Engineer: How does a small protein grip a patch of beta strands crowded with arginine and lysine, whose long, flexible side chains are greasy along the stem and charged at the tip? That is the site on our target, a putative ATP-dependent zinc protease domain-containing protein from Gammaproteobacteria bacterium SG8_31.

The target sequence is: MTLLAGSAASAGSDVGNKQIFGWVEATLVSSERIKMKAKLDTGAKTSSLHALNIERFKRDGQRMVRFDIEDPEDGRRVTLERPLVRSVRIKESEENASSRRPVVELWICIGDIGRNLEVNLVDRSRFIYPLLIGRSAMEGLILVDSDETFTQSPTCGVPGAPT

The starting 90-residue minibinder is: GEPEEVDDNNPAIEDLLIAAHAAEAAYREKFGGDEEKTKAATAKFPVDAIVEQAKKEPFSDVQIMDIAKEFGLDPKEFLNTVKKELGLPQ

Predicted starting complex, target first:
């Protein structure tokens, strides 16, 4: 007898509808589908994106952020403008005191999961992985396999609406 | 051992940064893209704005240093400049 829908999940062992990804995966960012390598970082709560030329401005009374992102493989660079969601600082030690970062929403595709995610923007040339996906973006959807990388190509068909 | 966001939603800082970025763009246009002249003119803008804000609700040392980072200024040196303008101990 096939069990009825909605069987209860059990704690600790229920993978449900979560997908397994490696700790590094290829992604697409924004409606321009800029290719980014992403670190899936269970040690970070929030997501972060390396961006260049970050500038705050106003449009029609709304606080906005202009910034560049780049596909490192083909050199394609796009300038994006998004509403400022909020500003944050990163709590750090006394060394390299925290910097103020704007937070924006961006459409991001990993595997077949396409969503608008909040990311803080930072201009850092030292990052090997330009996108860091944190726990809040993985909650309920993603399990990280620490033994694997690049297990899936991004397959989202129509980019989600960036708002 | 991972970064933790702390909200820093101060409207006065946000508006200061917007105004400073607009001033920088205007200076860059005025000086034909000369980065040294643009940087020198831009550096004076946030000091005056911070001093004016102190008449109501002063920015903290951390906030002043954060503003300096937005413009590529040395945070500690900039903080000392602001404190001198406010007549505070170095």
């Amino acid at each position: 007898m096939t069990l009825l829908a909605g069987s209860a999940a059990s704690a600790g062992s229920d993978v449900g509808n979560k997908q397994i990804f490696g700790w590094v995966e290829a992604t697409l960012v924004s409606s321009e589908r800029i290719k980014m390598k992403a670190k899936l970082d269970t040690g970070a709560k929030t997501s972060s994106l390396h961006a260049l030329n970050i500038e705050r401005f106003k449009r029609d009374g709304q606080r906005m952020v202009r910034f560049d992102i780049e596909d490192p493989e083909d050199g394609r660079r796009v300038t994006l403008e998004r509403p400022l969601v909020r500003s944050v600082r990163i709590k750090e030690s006394e060394e390299n005191a925290s910097s103020r970062r704007p937070v924006v929403e961006l459409w991001i595709c990993i595997g077949d999961i396409g969503r608008n995610l909040e990311v803080n923007l930072v201009d850092r040339s030292r990052f090997i992985y330009p996108l860091l996906i944190g726990r809040s973006a993985m909650e309920g959807l993603i399990l990280v396999d620490s033994d694997e990388t690049f297990t899936q190509s991004p397959t989202c068909g129509v980019p989600g609406a960036p708002t | 051992g991972e970064p933790e966001e702390v909200d820093d939603n101060n409207p006065a800082i946000e508006d200061l940064l917007i105004a400073a970025h607009a001033a920088e763009a205007a200076y860059r246009e005025k000086f034909g893209g000369d980065e040294e002249k643009t940087k020198a003119a831009t550096a004076k803008f946030p000091v005056d704005a911070i001093v004016e804000q102190a008449k109501k609700e002063p920015f903290s040392d951390v906030q002043i240093m954060d503003i300096a980072k937005e413009f590529g200024l040395d945070p500690k040196e900039f903080l000392n400049t602001v404190k001198k303008e406010l007549g505070l101990p170095q």

Analyst: Every structure and binding outcome here is computed rather than measured. The binder pairs a short strand with a target strand and lays its first helix alongside. Each mutant is compared with the parent sequence, the best design so far. Residues belong to the binder unless marked as the target's.

Engineer: V6, in the strand, pairs with target R89 and rests against target K91, while D15, in the first helix, forms salt bridges with target K58 and R63. Would you expect V6W+D15Y to loosen the hold?

Analyst: Yes, the predicted hold loosens, and no reliable pose emerges. Added bulk or lost charge could be responsible.

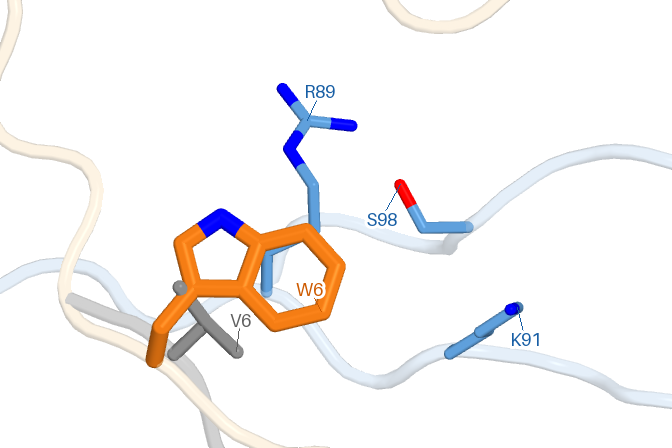
V6W near target R89, K91 and S98, with the old side chain gray, the new one orange and target residues blue. The close-ups each come from a single predicted structure, whose polar contacts are dashed; the discussion ignores those that don't recur across predictions.

Engineer: E14, in the same helix, bridges to target R56 and R100 and hydrogen-bonds to target S87. Does E14R enhance binding?

Analyst: No, it sharply reduces predicted binding and leaves the placement uncertain. An arginine facing arginines probably turns attraction into repulsion.

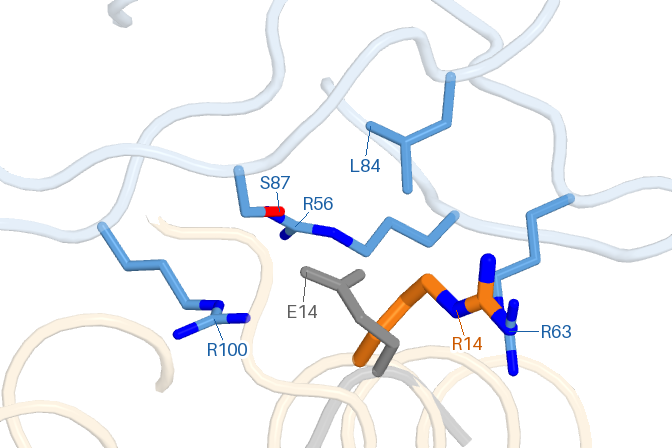
E14R laid onto the parent's pose, with target R56, S87 and R100.

Engineer: E4 pairs backbone to backbone with target K91, while K84, in the fourth helix, has no lasting contact. Is E4F+K84E worse than the parent sequence?

Analyst: No, it is predicted to be about equivalent, and the parent stays. F4 keeps the pairing and leans on target K91, while P3 leaves target I90.

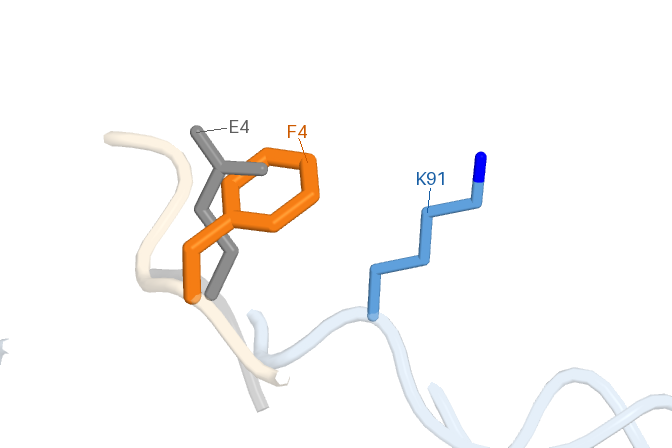
E4F beside target K91.

Engineer: E2 touches target G43, and L17 lies against target R56. E5 hydrogen-bonds to target T46 and N120 and bridges to target R86. Is E2H+E5Y+L17R predicted to be the better binder?

Analyst: No, far worse, with no trustworthy pose. R17 may repel target R56, though the other replacements could matter as much.

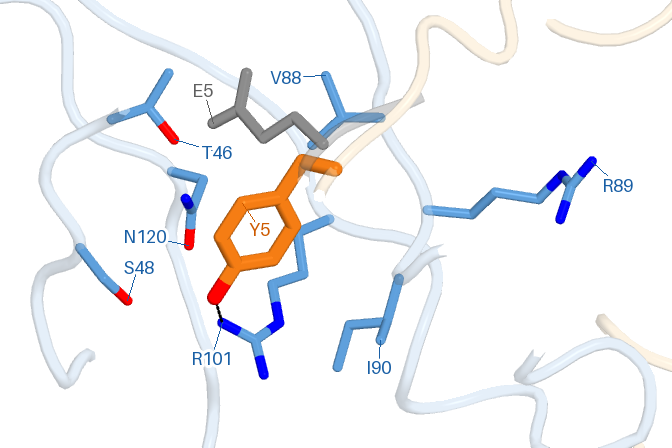
E5Y among target T46, V88, I90 and N120.

Engineer: E4 and V6 pair with the backbone of target K91 and R89. Is E4L+V6M a tighter or a looser binder?

Analyst: Tighter in the prediction, and it becomes the parent sequence. Both backbone bonds persist and E2 gains a salt bridge to target R135, though E5 loses its links to target R86 and N120. The contacts don't clearly explain the gain.

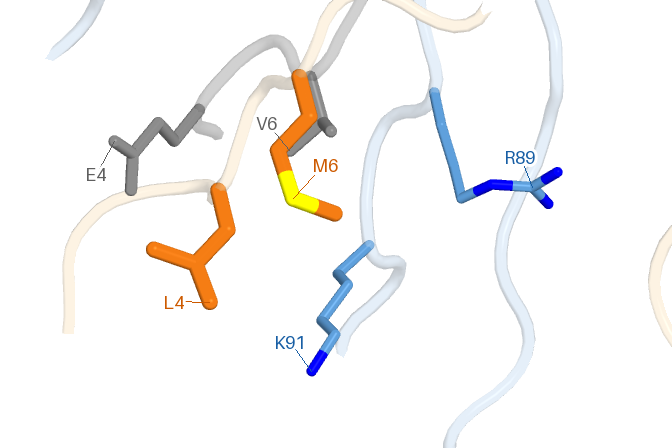
E4L+V6M with target R89 and K91.

Engineer: D15 bridges to target K58 and R63, while Q63, in the third helix, has no regular partner. Does D15N+Q63R make the binder stickier?

Analyst: No, it is modelled as far less sticky, without a dependable pose. Removing an acid and adding a base both plausibly work against so positive a surface.

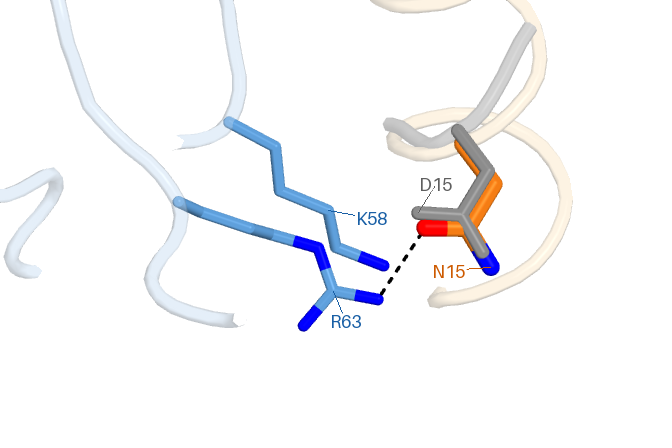
D15N facing target K58 and R63.

Engineer: L17, in the first helix, rests on target R56. Would you expect L17V to loosen the hold?

Analyst: Yes, the computed hold loosens. Valine still touches target R56, but H21 stops packing there. The shorter, beta-branched side chain may support this patch less well.

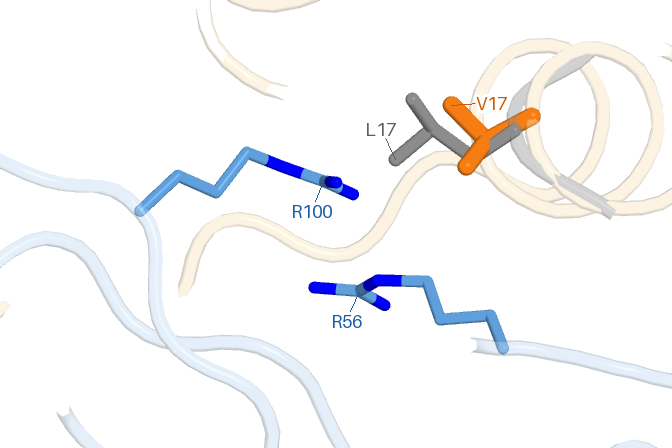
L17V near target R56 and R100.

Engineer: E24, farther along that helix, makes no consistent contact. Does E24R enhance binding?

Analyst: Yes, it enhances predicted binding and is carried forward. R24 only grazes target I54 and E55, but salt bridges appear from R28 to target E55 and from E70 to target R100. Reversing the charge likely suits this locally acidic spot.

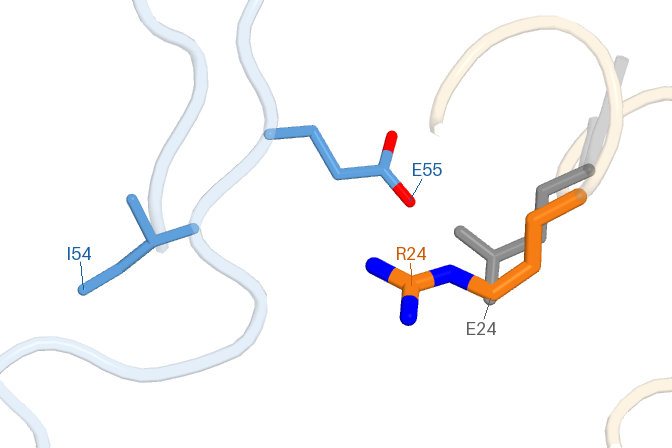
E24R beside target I54 and E55.

Engineer: I13 sits by target R100. H21 lies against target E55 and R56, hydrogen-bonding to the latter's backbone. Is I13V+H21Y worse than the parent sequence?

Analyst: Yes, it is predicted to be worse. V13 hardly reaches target R100, and Y21 keeps the packing without the hydrogen bond. The R28 and E70 bridges also go, but neither replacement can be singled out.

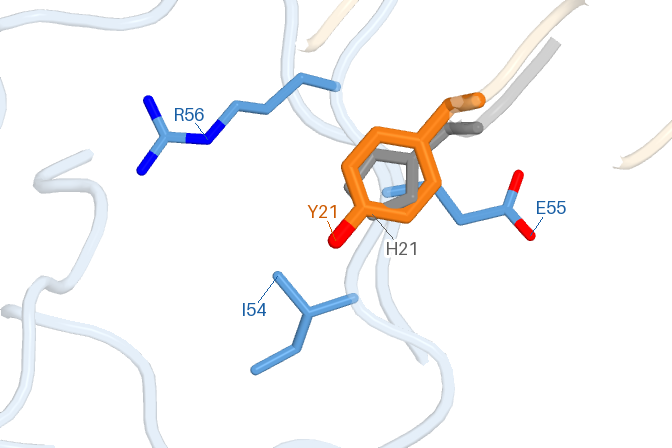
H21Y with target I54, E55 and R56.

Engineer: E2 bridges to target R135. D8, in the loop after the strand, bridges to target R89 and R100 and shares a backbone bond with target S87. Is E2D+D8P predicted to bind better?

Analyst: No, far worse. D2 merely brushes target K91, P8 holds no steady contact, and L4 loses its strand pairing. Proline has neither a charge nor a backbone NH, making it the likelier cause.

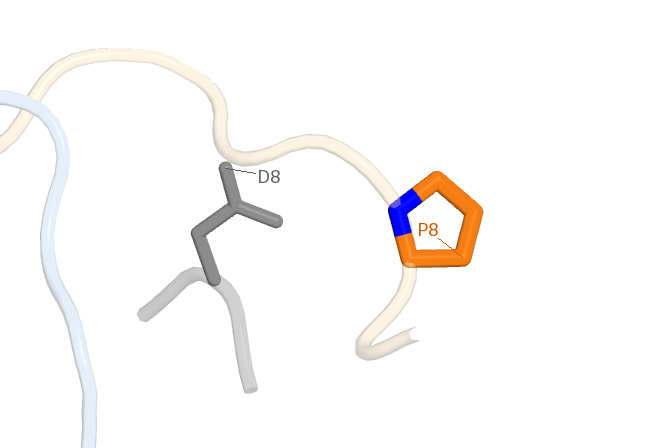
D8P, with the old binder laid onto the new pose.

Engineer: E14 links target R56, S87 and R100 and also touches target R63. Is E14M tighter or looser?

Analyst: Much looser, as modelled. Methionine keeps only the contact with target R63. Since neutral and positive replacements both fare badly, the carboxylate itself seems to matter.

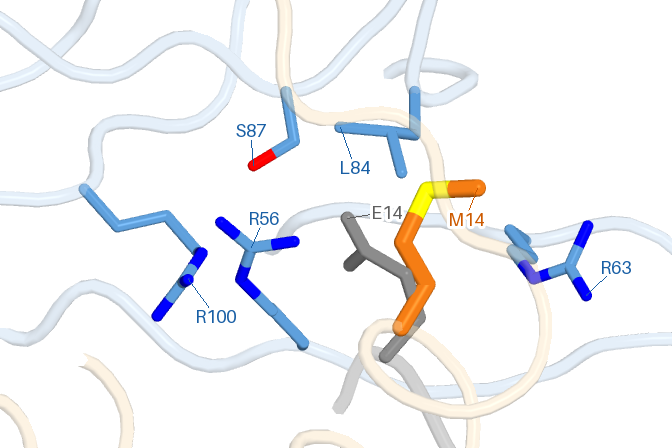
E14M among target R56, R63, S87 and R100.

Engineer: M6 pairs with target R89, H21 contacts target E55 and R56, and Q63 lacks a stable partner. Does M6V+H21Y+Q63Y make the binder stickier?

Analyst: No, it is predicted to be less sticky. V6 keeps the pairing, Y21 hydrogen-bonds to the backbone of target I54, and Y63 skims target R89 and R100. The R28 and E70 bridges disappear, though the cause of the decline is unresolved.

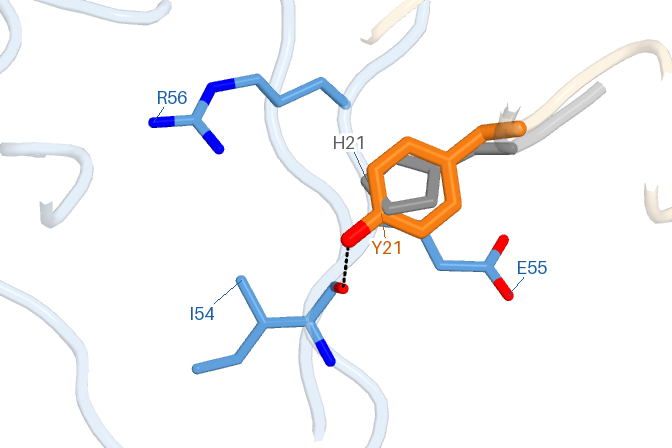
H21Y near target I54, E55 and R56.

Engineer: E2 bridges to target R135, H21 meets target E55 and R56, and P46, in the second helix, has no lasting contact. Would you expect E2Q+H21Y+P46M to loosen the hold?

Analyst: No, the predicted hold tightens, giving a new parent sequence. Q2 grazes target G43, Y21 lies against target E55 and R56, and M46 finds no partner. E14 gains contact with target L84 and the R28 and E70 bridges vanish, but that also happens in I13V+H21Y, so the contacts leave the gain unexplained.

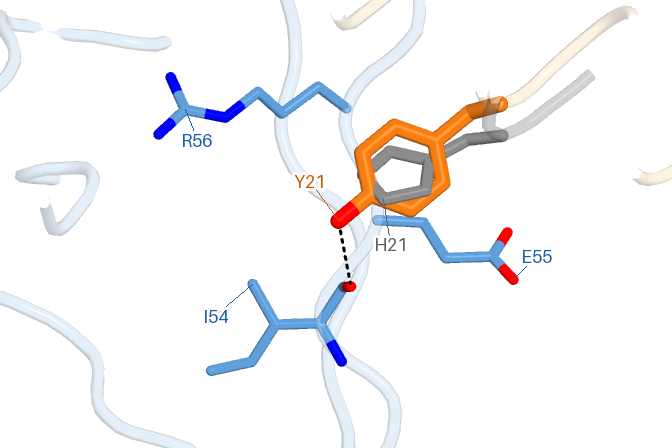
H21Y alongside target I54, E55 and R56.

Engineer: Q2 and I13 lightly touch target G43 and R100 respectively, while L4 pairs with and leans on target K91. Does Q2E+L4I+I13L enhance binding?

Analyst: No, predicted binding is essentially unaltered, so the parent stays. E2 and L13 pack more fully, while I4 keeps only the backbone bond. These small shifts may cancel.

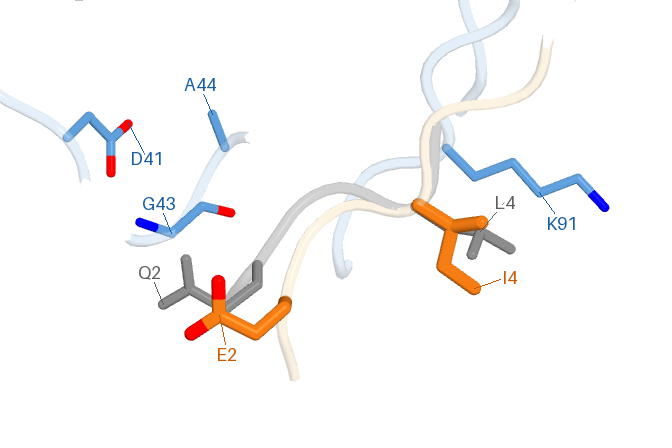
Q2E+L4I with target G43 and K91.

Engineer: K69, in the third helix, hydrogen-bonds to the backbone of target S98. Is K69P worse than the parent sequence?

Analyst: Yes, it is computed to be worse. That bond goes, as does a bridge from R24 to target E55. Proline may also distort the helix.

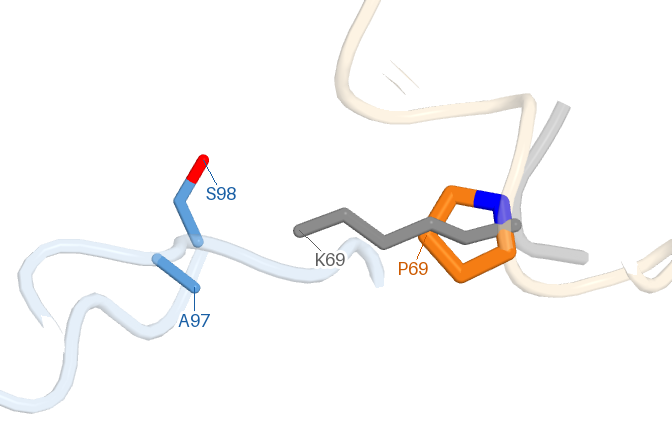
K69P near target A97 and S98.

Engineer: L17 still rests against target R56. Is L17M predicted to be the better binder?

Analyst: No, worse. Methionine keeps that contact, while L4 stops packing against target K91. With valine also falling short, leucine's shape may simply fit better.

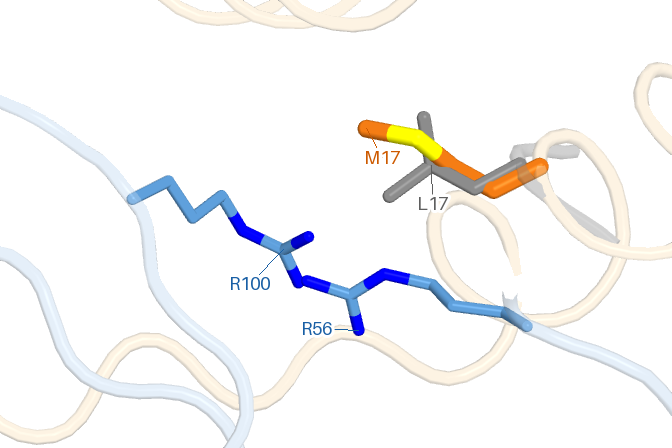
L17M beside target R56 and R100.

Engineer: E5 hydrogen-bonds to target T46 and lies against target I90, and L17 touches target R56. Is E5R+L17K tighter or looser?

Analyst: Far looser by prediction, with no credible pose. Both replacements add positive charge near basic target residues, so repulsion is plausible at either.

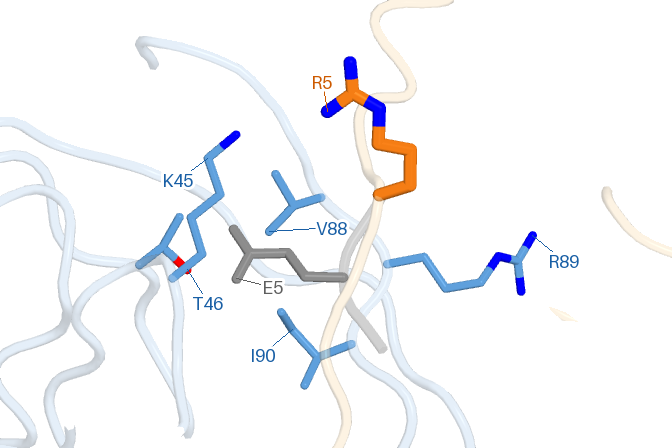
E5R among target K45, T46, R89 and I90.

Engineer: D7, in the strand, forms a salt bridge with target R86. Does D7Y make the binder stickier?

Analyst: No, it is expected to be less sticky. Tyrosine lies against target R86, and E5 loses its bond to the backbone of target T46. Ring packing apparently cannot replace the charge pair.

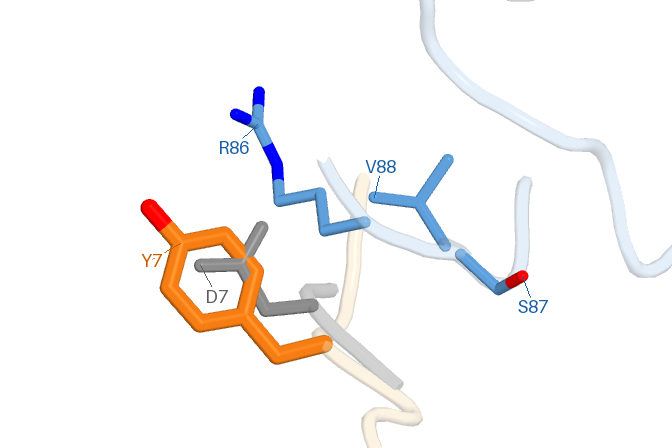
D7Y with target R86, S87 and V88.

Engineer: Which design comes out best overall?

Analyst: The one carrying E2Q+E4L+V6M+H21Y+E24R+P46M, predicted to bind far better than the start, with a confidently modelled interface.

Its sequence is: GQPLEMDDNNPAIEDLLIAAYAARAAYREKFGGDEEKTKAATAKFMVDAIVEQAKKEPFSDVQIMDIAKEFGLDPKEFLNTVKKELGLPQ

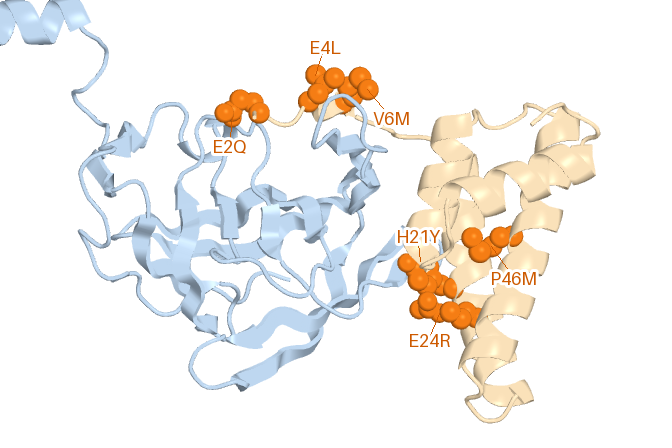
The final complex, with the target pale blue, the binder pale orange and side chains that differ from the start as orange spheres.

Engineer: What does this target want from a binder?

Analyst: The predictions favor a strand whose backbone pairs with target K91 and R89 through positions 4 and 6, with some side-chain freedom at 4, while E5 hydrogen-bonds to target T46. They favor acids facing the basic residues: D7 for target R86, D8 for target R89 and R100, E14 for target R56 and R100, and D15 for target K58 and R63. Single replacements support D7 and especially E14, whereas the evidence for E5, D8 and D15 comes from combined mutants.

Along the first helix, the favored design lays L17, I18 and Y21 against target R56 and its neighbors, with leucine preferred to valine or methionine at 17. Arginine helps at 24, opposite the acidic target E55, so charge is best matched locally. The predictions discourage removing the paired acids, pointing positive charges into the basic patch, and placing proline where the interface uses a hydrogen bond.